The binder covers a surface of a bacterial pyridoxamine 5'-phosphate oxidase family protein that has two main parts. One is a loop where isoleucine, proline and methionine form a nonpolar patch, followed by several charged residues. The other is the start of a helix, where two valines lie among basic side chains. All structures and binding effects described here are computed predictions, not experimental findings.

Target sequence: MTPLDQIAPAFVEMAHSIVWASVATVDADGKPRTRILHPYWEWDGIDLFGWIATVPSRVKRAHLAAHPEMSVSYWSPSHDTCSSECLVEWYTDDETRKAVWDRFANGPQPVGYDPRIIPMWKDGPTSKEFAVLRLSPYRLRVMPGTVMTQGEGEVLLWHS

Starting minibinder, 63 residues: GFEDMTYEEILAAYRPLVEEEYKDRPHYSASAAEDVARYFVFLYLQEGVPEGMSPEEYFRSVI

Backbone model:
Amino acid sequence: MTPLDQIAPAFVEMAHSIVWASVATVDADGKPRTRILHPYWEWDGIDLFGWIATVPSRVKRAHLAAHPEMSVSYWSPSHDTCSSECLVEWYTDDETRKAVWDRFANGPQPVGYDPRIIPMWKDGPTSKEFAVLRLSPYRLRVMPGTVMTQGEGEVLLWHS
Amino acid sequence: GFEDMTYEEILAAYRPLVEEEYKDRPHYSASAAEDVARYFVFLYLQEGVPEGMSPEEYFRSVI
């Protein structure tokens, strides 16, 4: 099993280069649902965590209330893939919402973007429709596309 | 049923809801209202008509 301090930087690098993830949640009956979201991951040398800025739809709220977990999967045209299974928590305080807003707004390309491009967020990080999720990974996978296409490279795996 | 609504039918349902909710917000404009309405259509369709929810019920669940 790959140590966290090895896989976390690799995961962040690949995830931030792909940017858009397919994210699964689970309803109260145990059935999955997916959507495309844009996580921002942070590795501080000790802990890996992610942020999602999102409109807090009824489906996301209901699923996460029943099952506070997400499966996050990335795929690129070169067949790079990486994934994370996470515990998930809503943050509603203005300080966290502003900090996460700034993470995206000041983030490096291509993962960074101006959140005001989302029409309902024009009023800034205190917009009612601007909600924040914190993702705490308990499982990670990183697989370079060359493993699939050429049999070259290494699959990295970690779990807590 | 709601699962049979076209993009334009859903958009038409959102325009008055967006106008009423957003008219007094600081950065509201007519072009912003249309963009908000279109984004709500995108969200509603992406979630696959969640639980047989009408466009209005979905809007209220976000707001």

At the outset, the second of the binder's three helices lays Val36, Tyr39 and Phe40 over the target's Ile118, Pro119 and Met120, and reaches target Val55 and Ser57 with Leu43 and Glu47. The loop before that helix meets target Asp123 and Glu129. Each round is compared with the baseline, the best design up to that point.

Round 1 changes proline 50 to aspartate and isoleucine 63 to tyrosine, and predicted binding is stronger. At the binder's C-terminus, tyrosine keeps the contact with target Glu129, adds a hydrogen bond to it and reaches target Lys128. In the second helix, Asp50 gives up target Val59, but neighbouring Glu51 takes it over and pairs with target Arg33. These gains seem to outweigh binder Glu47's lost links to target Arg33 and Arg35. Both changes enter the baseline.

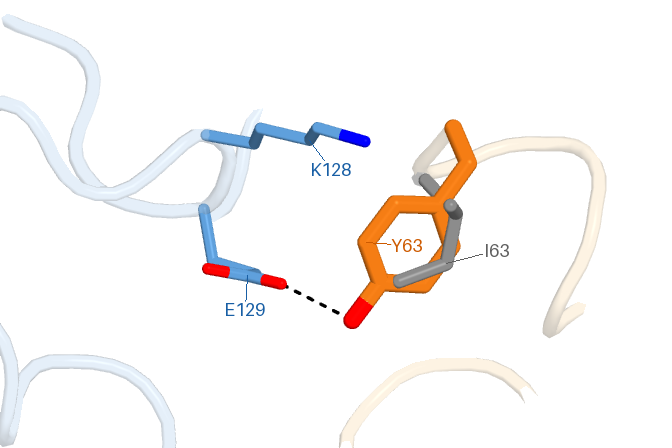
Isoleucine 63 to tyrosine, with the old side chain gray, the new one orange, and target Lys128 and Glu129 blue. Each close-up shows one of several predicted models, with close polar atoms joined by dashes; only those that persist from model to model count as bonds in the text.

In round 2, glutamate 51 to lysine and serine 61 to threonine weaken predicted binding. Lys51 puts a positive charge beside target Arg33 where there was a salt bridge, a likely cost even though it hydrogen-bonds to target His63 and binder Asp50 picks up the arginine. In the third helix, Thr61 lacks the backbone hydrogen bond to target Arg61.

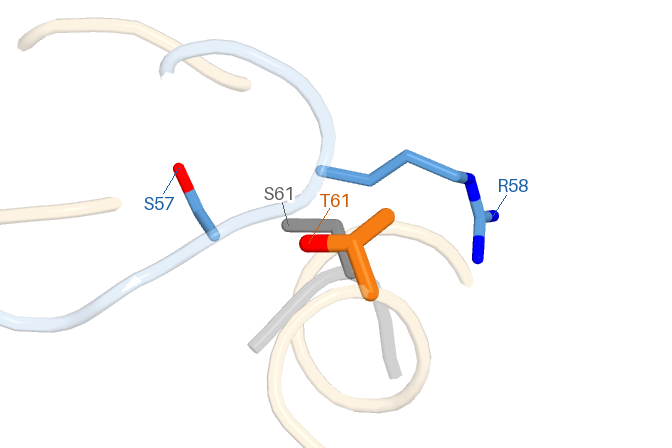
Serine 61 to threonine, beside target Ser57 and Arg58.

Round 3 combines aspartate 35 to tyrosine with tyrosine 63 to glutamine, and the modelled interface deteriorates sharply. The baseline's Asp35, in the second helix, rests against target Pro119, and its Tyr63 against target Lys128 and Glu129. Added bulk at one site or a lost ring at the other may be responsible, but the variant cannot be placed reliably enough to tell.

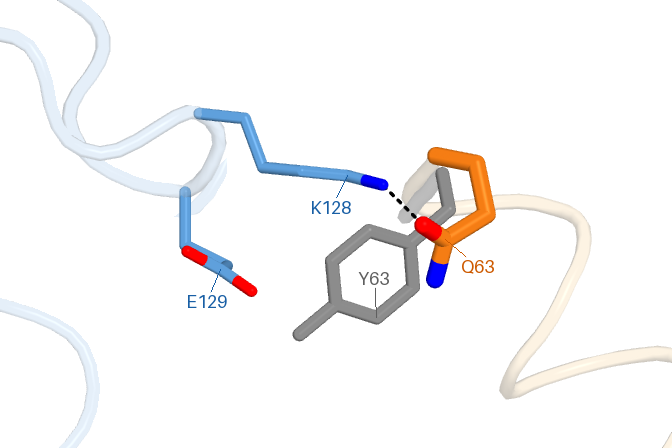
Tyrosine 63 to glutamine, near target Lys128 and Glu129.

With tyrosine 39 to isoleucine and tyrosine 58 to histidine, the design in round 4 is predicted to bind far worse. Binder Tyr39 spans target Ile118, Pro119 and Met120, while Tyr58 in the third helix touches target Ser57. A shorter, branched isoleucine probably covers the nonpolar patch less well, although no dependable arrangement of the complex emerges.

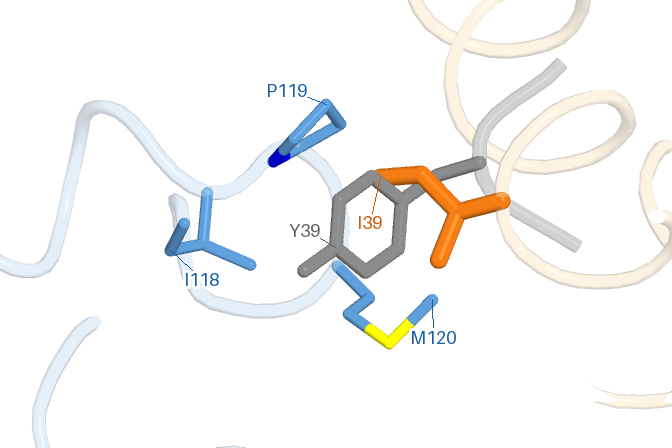
Tyrosine 39 to isoleucine, with target Ile118, Pro119 and Met120.

Round 5 changes arginine 25 to lysine and proline 26 to lysine; predicted binding is weaker. In this binder loop, position 25 moves its salt bridge from target Glu129 to Asp123, and position 26 loses its contact with that aspartate. Charge alone does not preserve the arginine's pairing, and removing proline may loosen the loop.

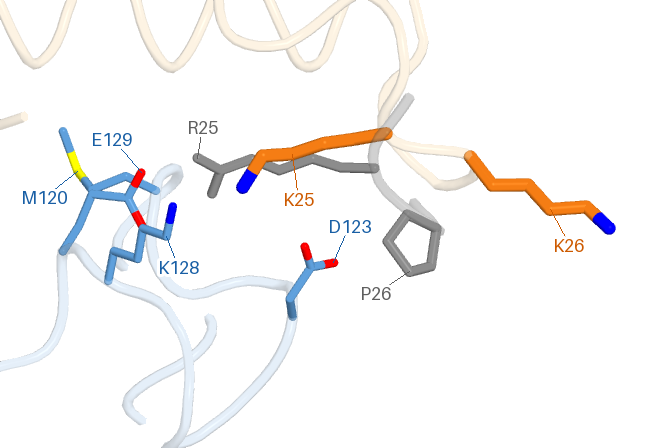
Arginine 25 to lysine and proline 26 to lysine, with target Met120, Asp123, Lys128 and Glu129.

Serine 61 to glutamate and tyrosine 63 to glutamine follow in round 6, and the modelled interface deteriorates. Glu61 gains a salt bridge with target Arg61 but loses the backbone-to-backbone hydrogen bond with target Arg58. Gln63 only grazes target Lys128 and Glu129, and binder Tyr58 leaves target Ser57. The new charge pair apparently cannot repay these losses.

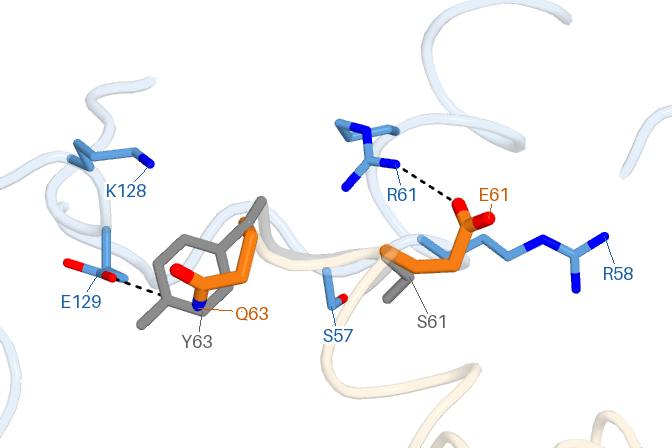
Serine 61 to glutamate and tyrosine 63 to glutamine, with target Ser57, Arg58, Arg61, Lys128 and Glu129.

Round 7 pairs tyrosine 39 to phenylalanine with glutamate 51 to aspartate, and the design is predicted to bind worse. Phenylalanine covers the same nonpolar patch as tyrosine. The shorter Asp51 still pairs with target Arg33 but no longer reaches target Val59, and binder Ser61 loses its backbone bond to target Arg58. These losses may explain the result, though the missing hydroxyl could also matter.

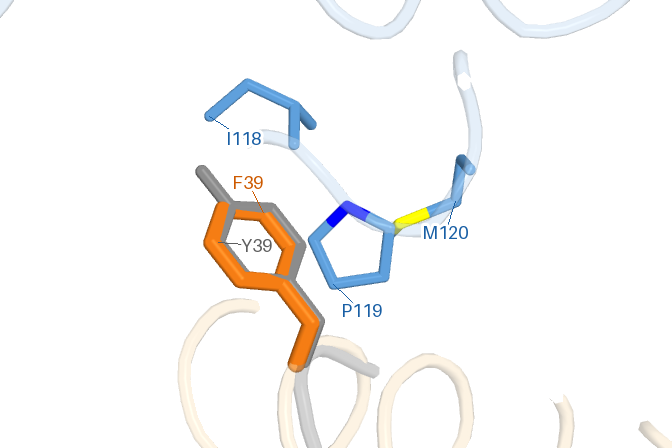
Tyrosine 39 to phenylalanine, against target Ile118, Pro119 and Met120.

In round 8, glutamate 21 to isoleucine and phenylalanine 40 to aspartate give weaker predicted binding. The binder's first helix loses its salt bridge from Glu21 to target Lys128, and isoleucine finds no lasting partner. In the second helix, Asp40 scarcely reaches target Met120, whose nonpolar side chain probably suits an aromatic ring better than a carboxylate.

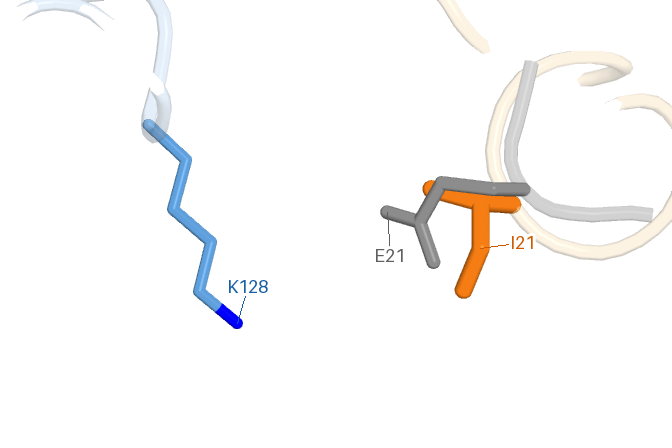
Glutamate 21 to isoleucine, near target Lys128.

Round 9 changes valine 36 to glutamate and glutamate 47 to aspartate, and predicted binding is much weaker. In the baseline, Val36 sits on target Pro119, while Glu47 hydrogen-bonds to target Ser57, lies against target Val59 and pairs with target Lys60. The variant's position is uncertain, but a charge on the nonpolar patch and a shorter reach at position 47 are both plausible costs.

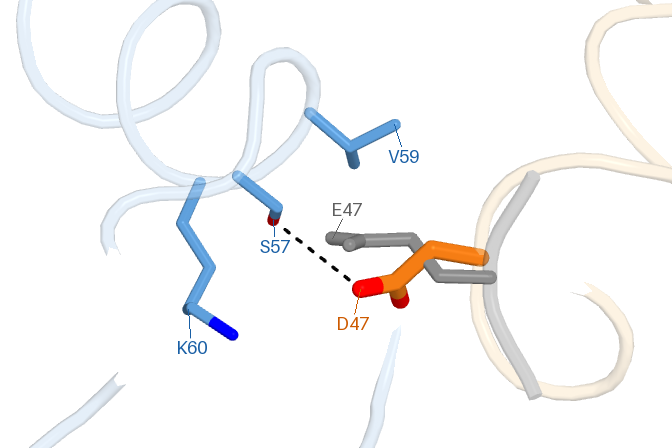
Glutamate 47 to aspartate, with target Ser57, Val59 and Lys60.

Leucine 43 to arginine accompanies glutamate 51 to aspartate in round 10, and the modelled interface deteriorates. Arg43 trades a nonpolar contact with target Val55 for a probably repulsive position near target Lys60. Asp51 keeps its salt bridge to target Arg33, but both it and binder Glu47 lose target Val59, and the binder's third helix also sheds contacts.

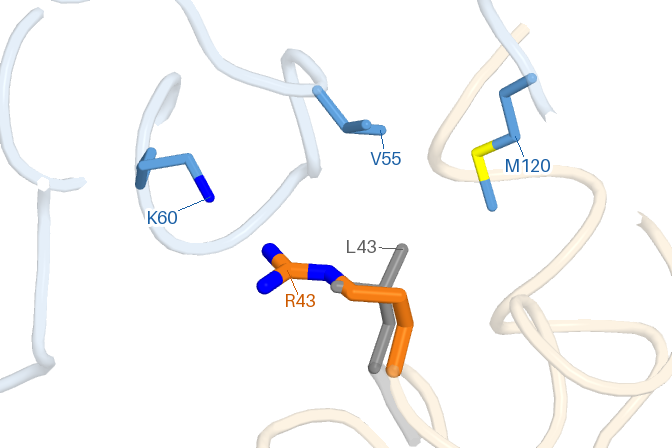
Leucine 43 to arginine, among target Val55, Lys60 and Met120.

Round 11 introduces leucine 43 to alanine and tyrosine 58 to phenylalanine, and the design is predicted to bind worse. Alanine falls short of target Val55, and Phe58 only brushes target Ser57. Binder Ser61 again loses its backbone bond to target Arg58. Both replacements of Leu43 thus give up target Val55, suggesting that the site needs size as well as nonpolar character.

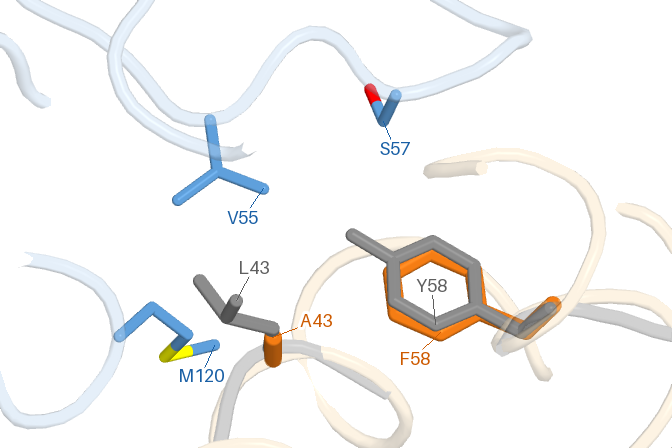
Leucine 43 to alanine and tyrosine 58 to phenylalanine, with target Val55, Ser57 and Met120.

With serine 29 to aspartate and phenylalanine 42 to asparagine in round 12, the modelled interface improves. Neither position, in the loop and second helix respectively, holds a stable target contact before or after. Binder Tyr28, however, gains hydrogen bonds to the backbone of target Pro119, Met120 and Lys122, while binder Tyr63 slips off target Lys128. The benefit may be indirect, through the way the loop settles. Both changes are carried forward.

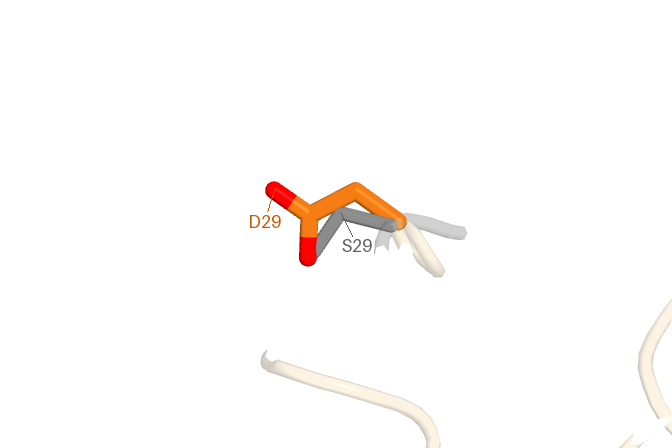
Serine 29 to aspartate, with no target residue close enough to be drawn.

Round 13 changes tyrosine 28 to lysine and glutamate 47 to valine; predicted binding is far weaker. Besides its hydrogen bonds, the baseline's Tyr28 lies against target Lys122 and Asp123. A flexible, positive lysine is unlikely to reproduce that fit, and valine's side chain cannot replace Glu47's hydrogen bond to target Ser57. The complex is too uncertain for new contacts to be read.

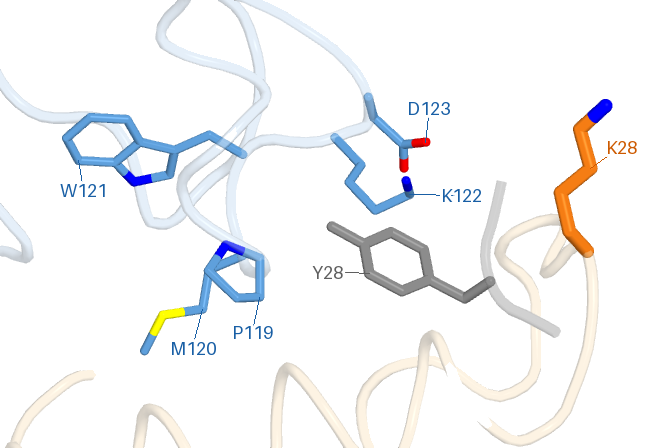
Tyrosine 28 to lysine, laid onto the earlier design's pose, with target Pro119, Met120, Trp121, Lys122 and Asp123.

In round 14, glutamate 51 to tyrosine joins tyrosine 63 to glutamine, and the modelled interface deteriorates severely. Neutral Tyr51 cannot keep the salt bridge to target Arg33, and Gln63 lacks the ring that rests on target Glu129. Weakening both parts of the site together may be why the binder has no reliable placement.

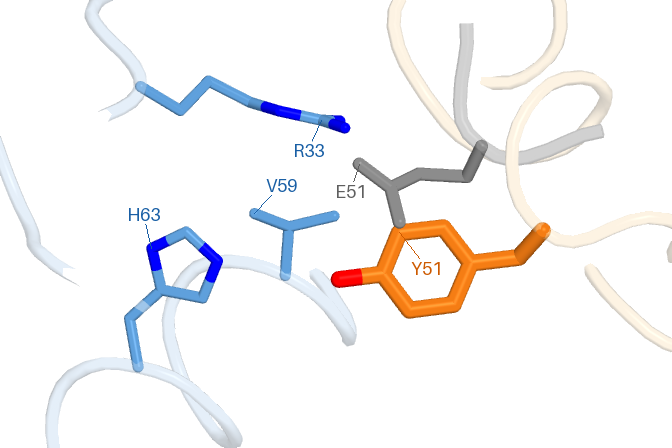
Glutamate 51 to tyrosine, near target Arg33, Val59 and His63.

Tyrosine 28 to phenylalanine and serine 61 to threonine make up round 15, where predicted binding is weaker. Phe28 still touches target Lys122, but loses target Asp123 and, lacking a hydroxyl, the hydrogen bonds to the target backbone. Binder Ala32 also leaves target Lys122. Thr61 keeps serine's contacts this time, so position 28 is the likelier cause, although it is not tested alone.

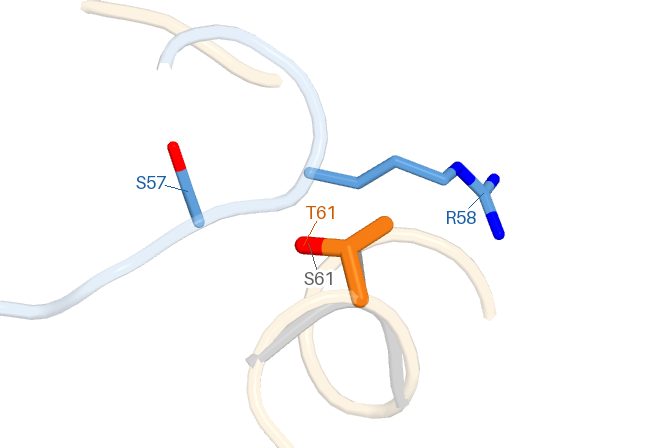
Serine 61 to threonine, with target Ser57 and Arg58.

Round 16 changes tyrosine 22 to histidine and glutamate 47 to threonine, and the design is predicted to bind much worse. The baseline's Tyr22, in the first helix, hydrogen-bonds to target Glu129, as Glu47 does to target Ser57. Both replacements are polar but may be too short for these partners; there is no trustworthy structure against which to check this.

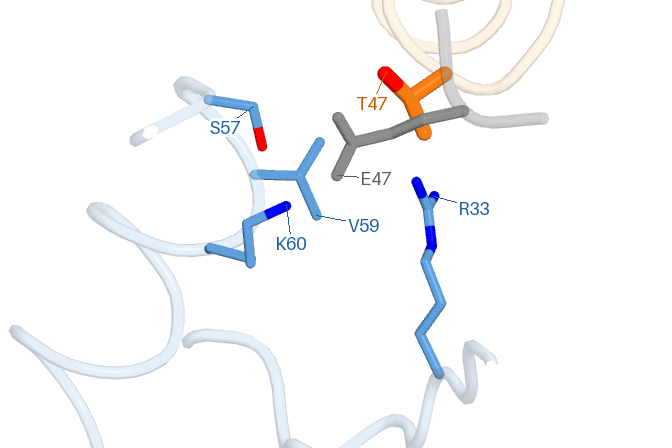
Glutamate 47 to threonine, with target Arg33, Ser57, Val59 and Lys60.

Round 17 repeats valine 36 to glutamate and glutamate 47 to aspartate on the newer baseline, and predicted binding is again far weaker. Binder Val36 now touches target Met120 as well as Pro119, and binder Glu47 holds target Ser57 and Val59. The variant's placement is once more unresolved, consistent with a misplaced charge, a shortened reach or both.

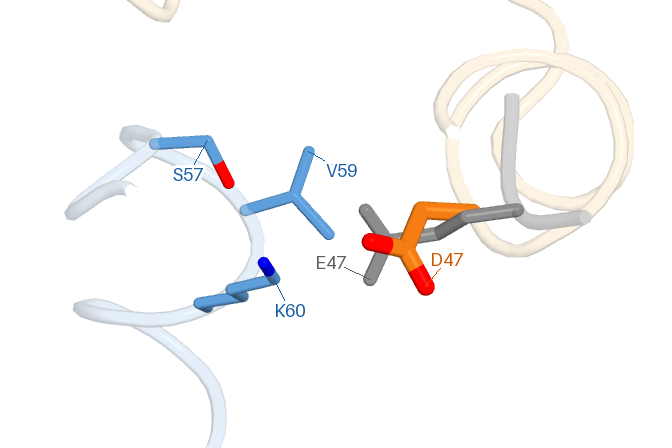
Glutamate 47 to aspartate, beside target Ser57, Val59 and Lys60.

In round 18, histidine 27 to asparagine and alanine 33 to methionine strengthen predicted binding. In the binder's loop, Asn27 retains histidine's hydrogen bond to target Asp123 and adds one through its backbone, which may seat the loop more firmly. Position 33, in the second helix, makes no lasting target contact as either residue, so any contribution from it is unexplained. Both changes are kept.

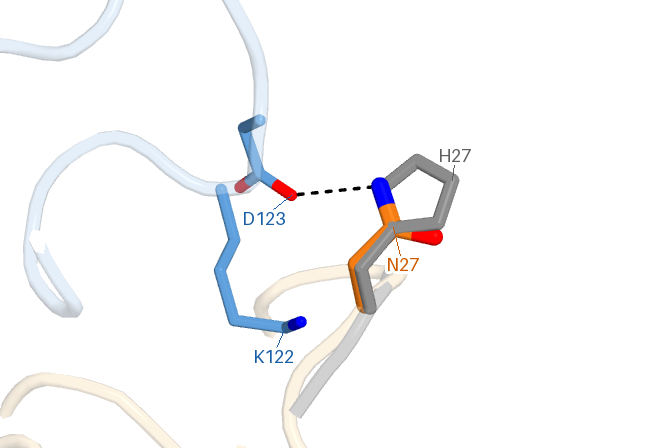
Histidine 27 to asparagine, beside target Lys122 and Asp123.

The design from round 18 is the best overall, with a confidently modelled interface and far stronger predicted binding than the start. It carries Asp50 and Tyr63 from round 1, Asp29 and Asn42 from round 12, and Asn27 and Met33 from round 18.

Final sequence: GFEDMTYEEILAAYRPLVEEEYKDRPNYDASAMEDVARYFVNLYLQEGVDEGMSPEEYFRSVY

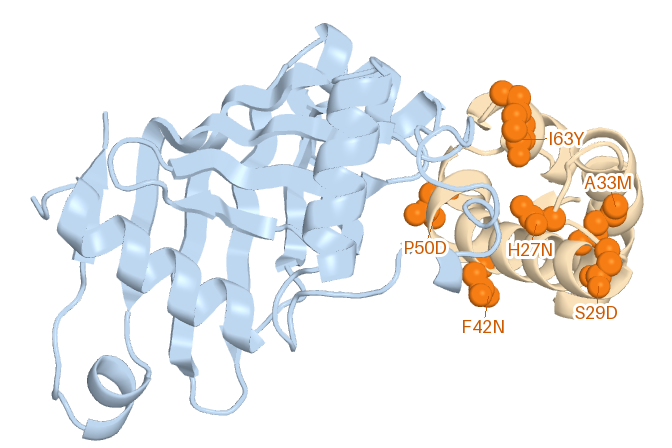
The whole final complex, with the target pale blue, the binder pale orange, and side chains that differ from the start as orange spheres.

Because every change comes paired with another, preferences at single positions remain inferences. The predictions favor a nonpolar face on the binder's second helix, with Val36, aromatic residues at 39 and 40, and Leu43 covering target Ile118, Pro119, Met120 and Val55. Further along, they favor full-length glutamates at binder positions 47 and 51, which reach target Ser57 and Arg33 respectively while lying against target Val59. Binder Tyr58 and Ser61 complete this side, at target Ser57, Arg58 and Arg61.

Along the target's charged loop, the predictions favor well-placed polar groups: binder Tyr28 for the target backbone, Asn27 for target Asp123, Glu21 for target Lys128, and Tyr22, Arg25 and Tyr63 for target Glu129. Binder positions away from the interface may help indirectly. The changes to avoid, by the same predictions, are charged or undersized residues on the nonpolar face, positive charges beside target Arg33 or Lys60, shorter side chains at binder positions 47 and 51, and loss of the binder's tyrosines at 28 and 63.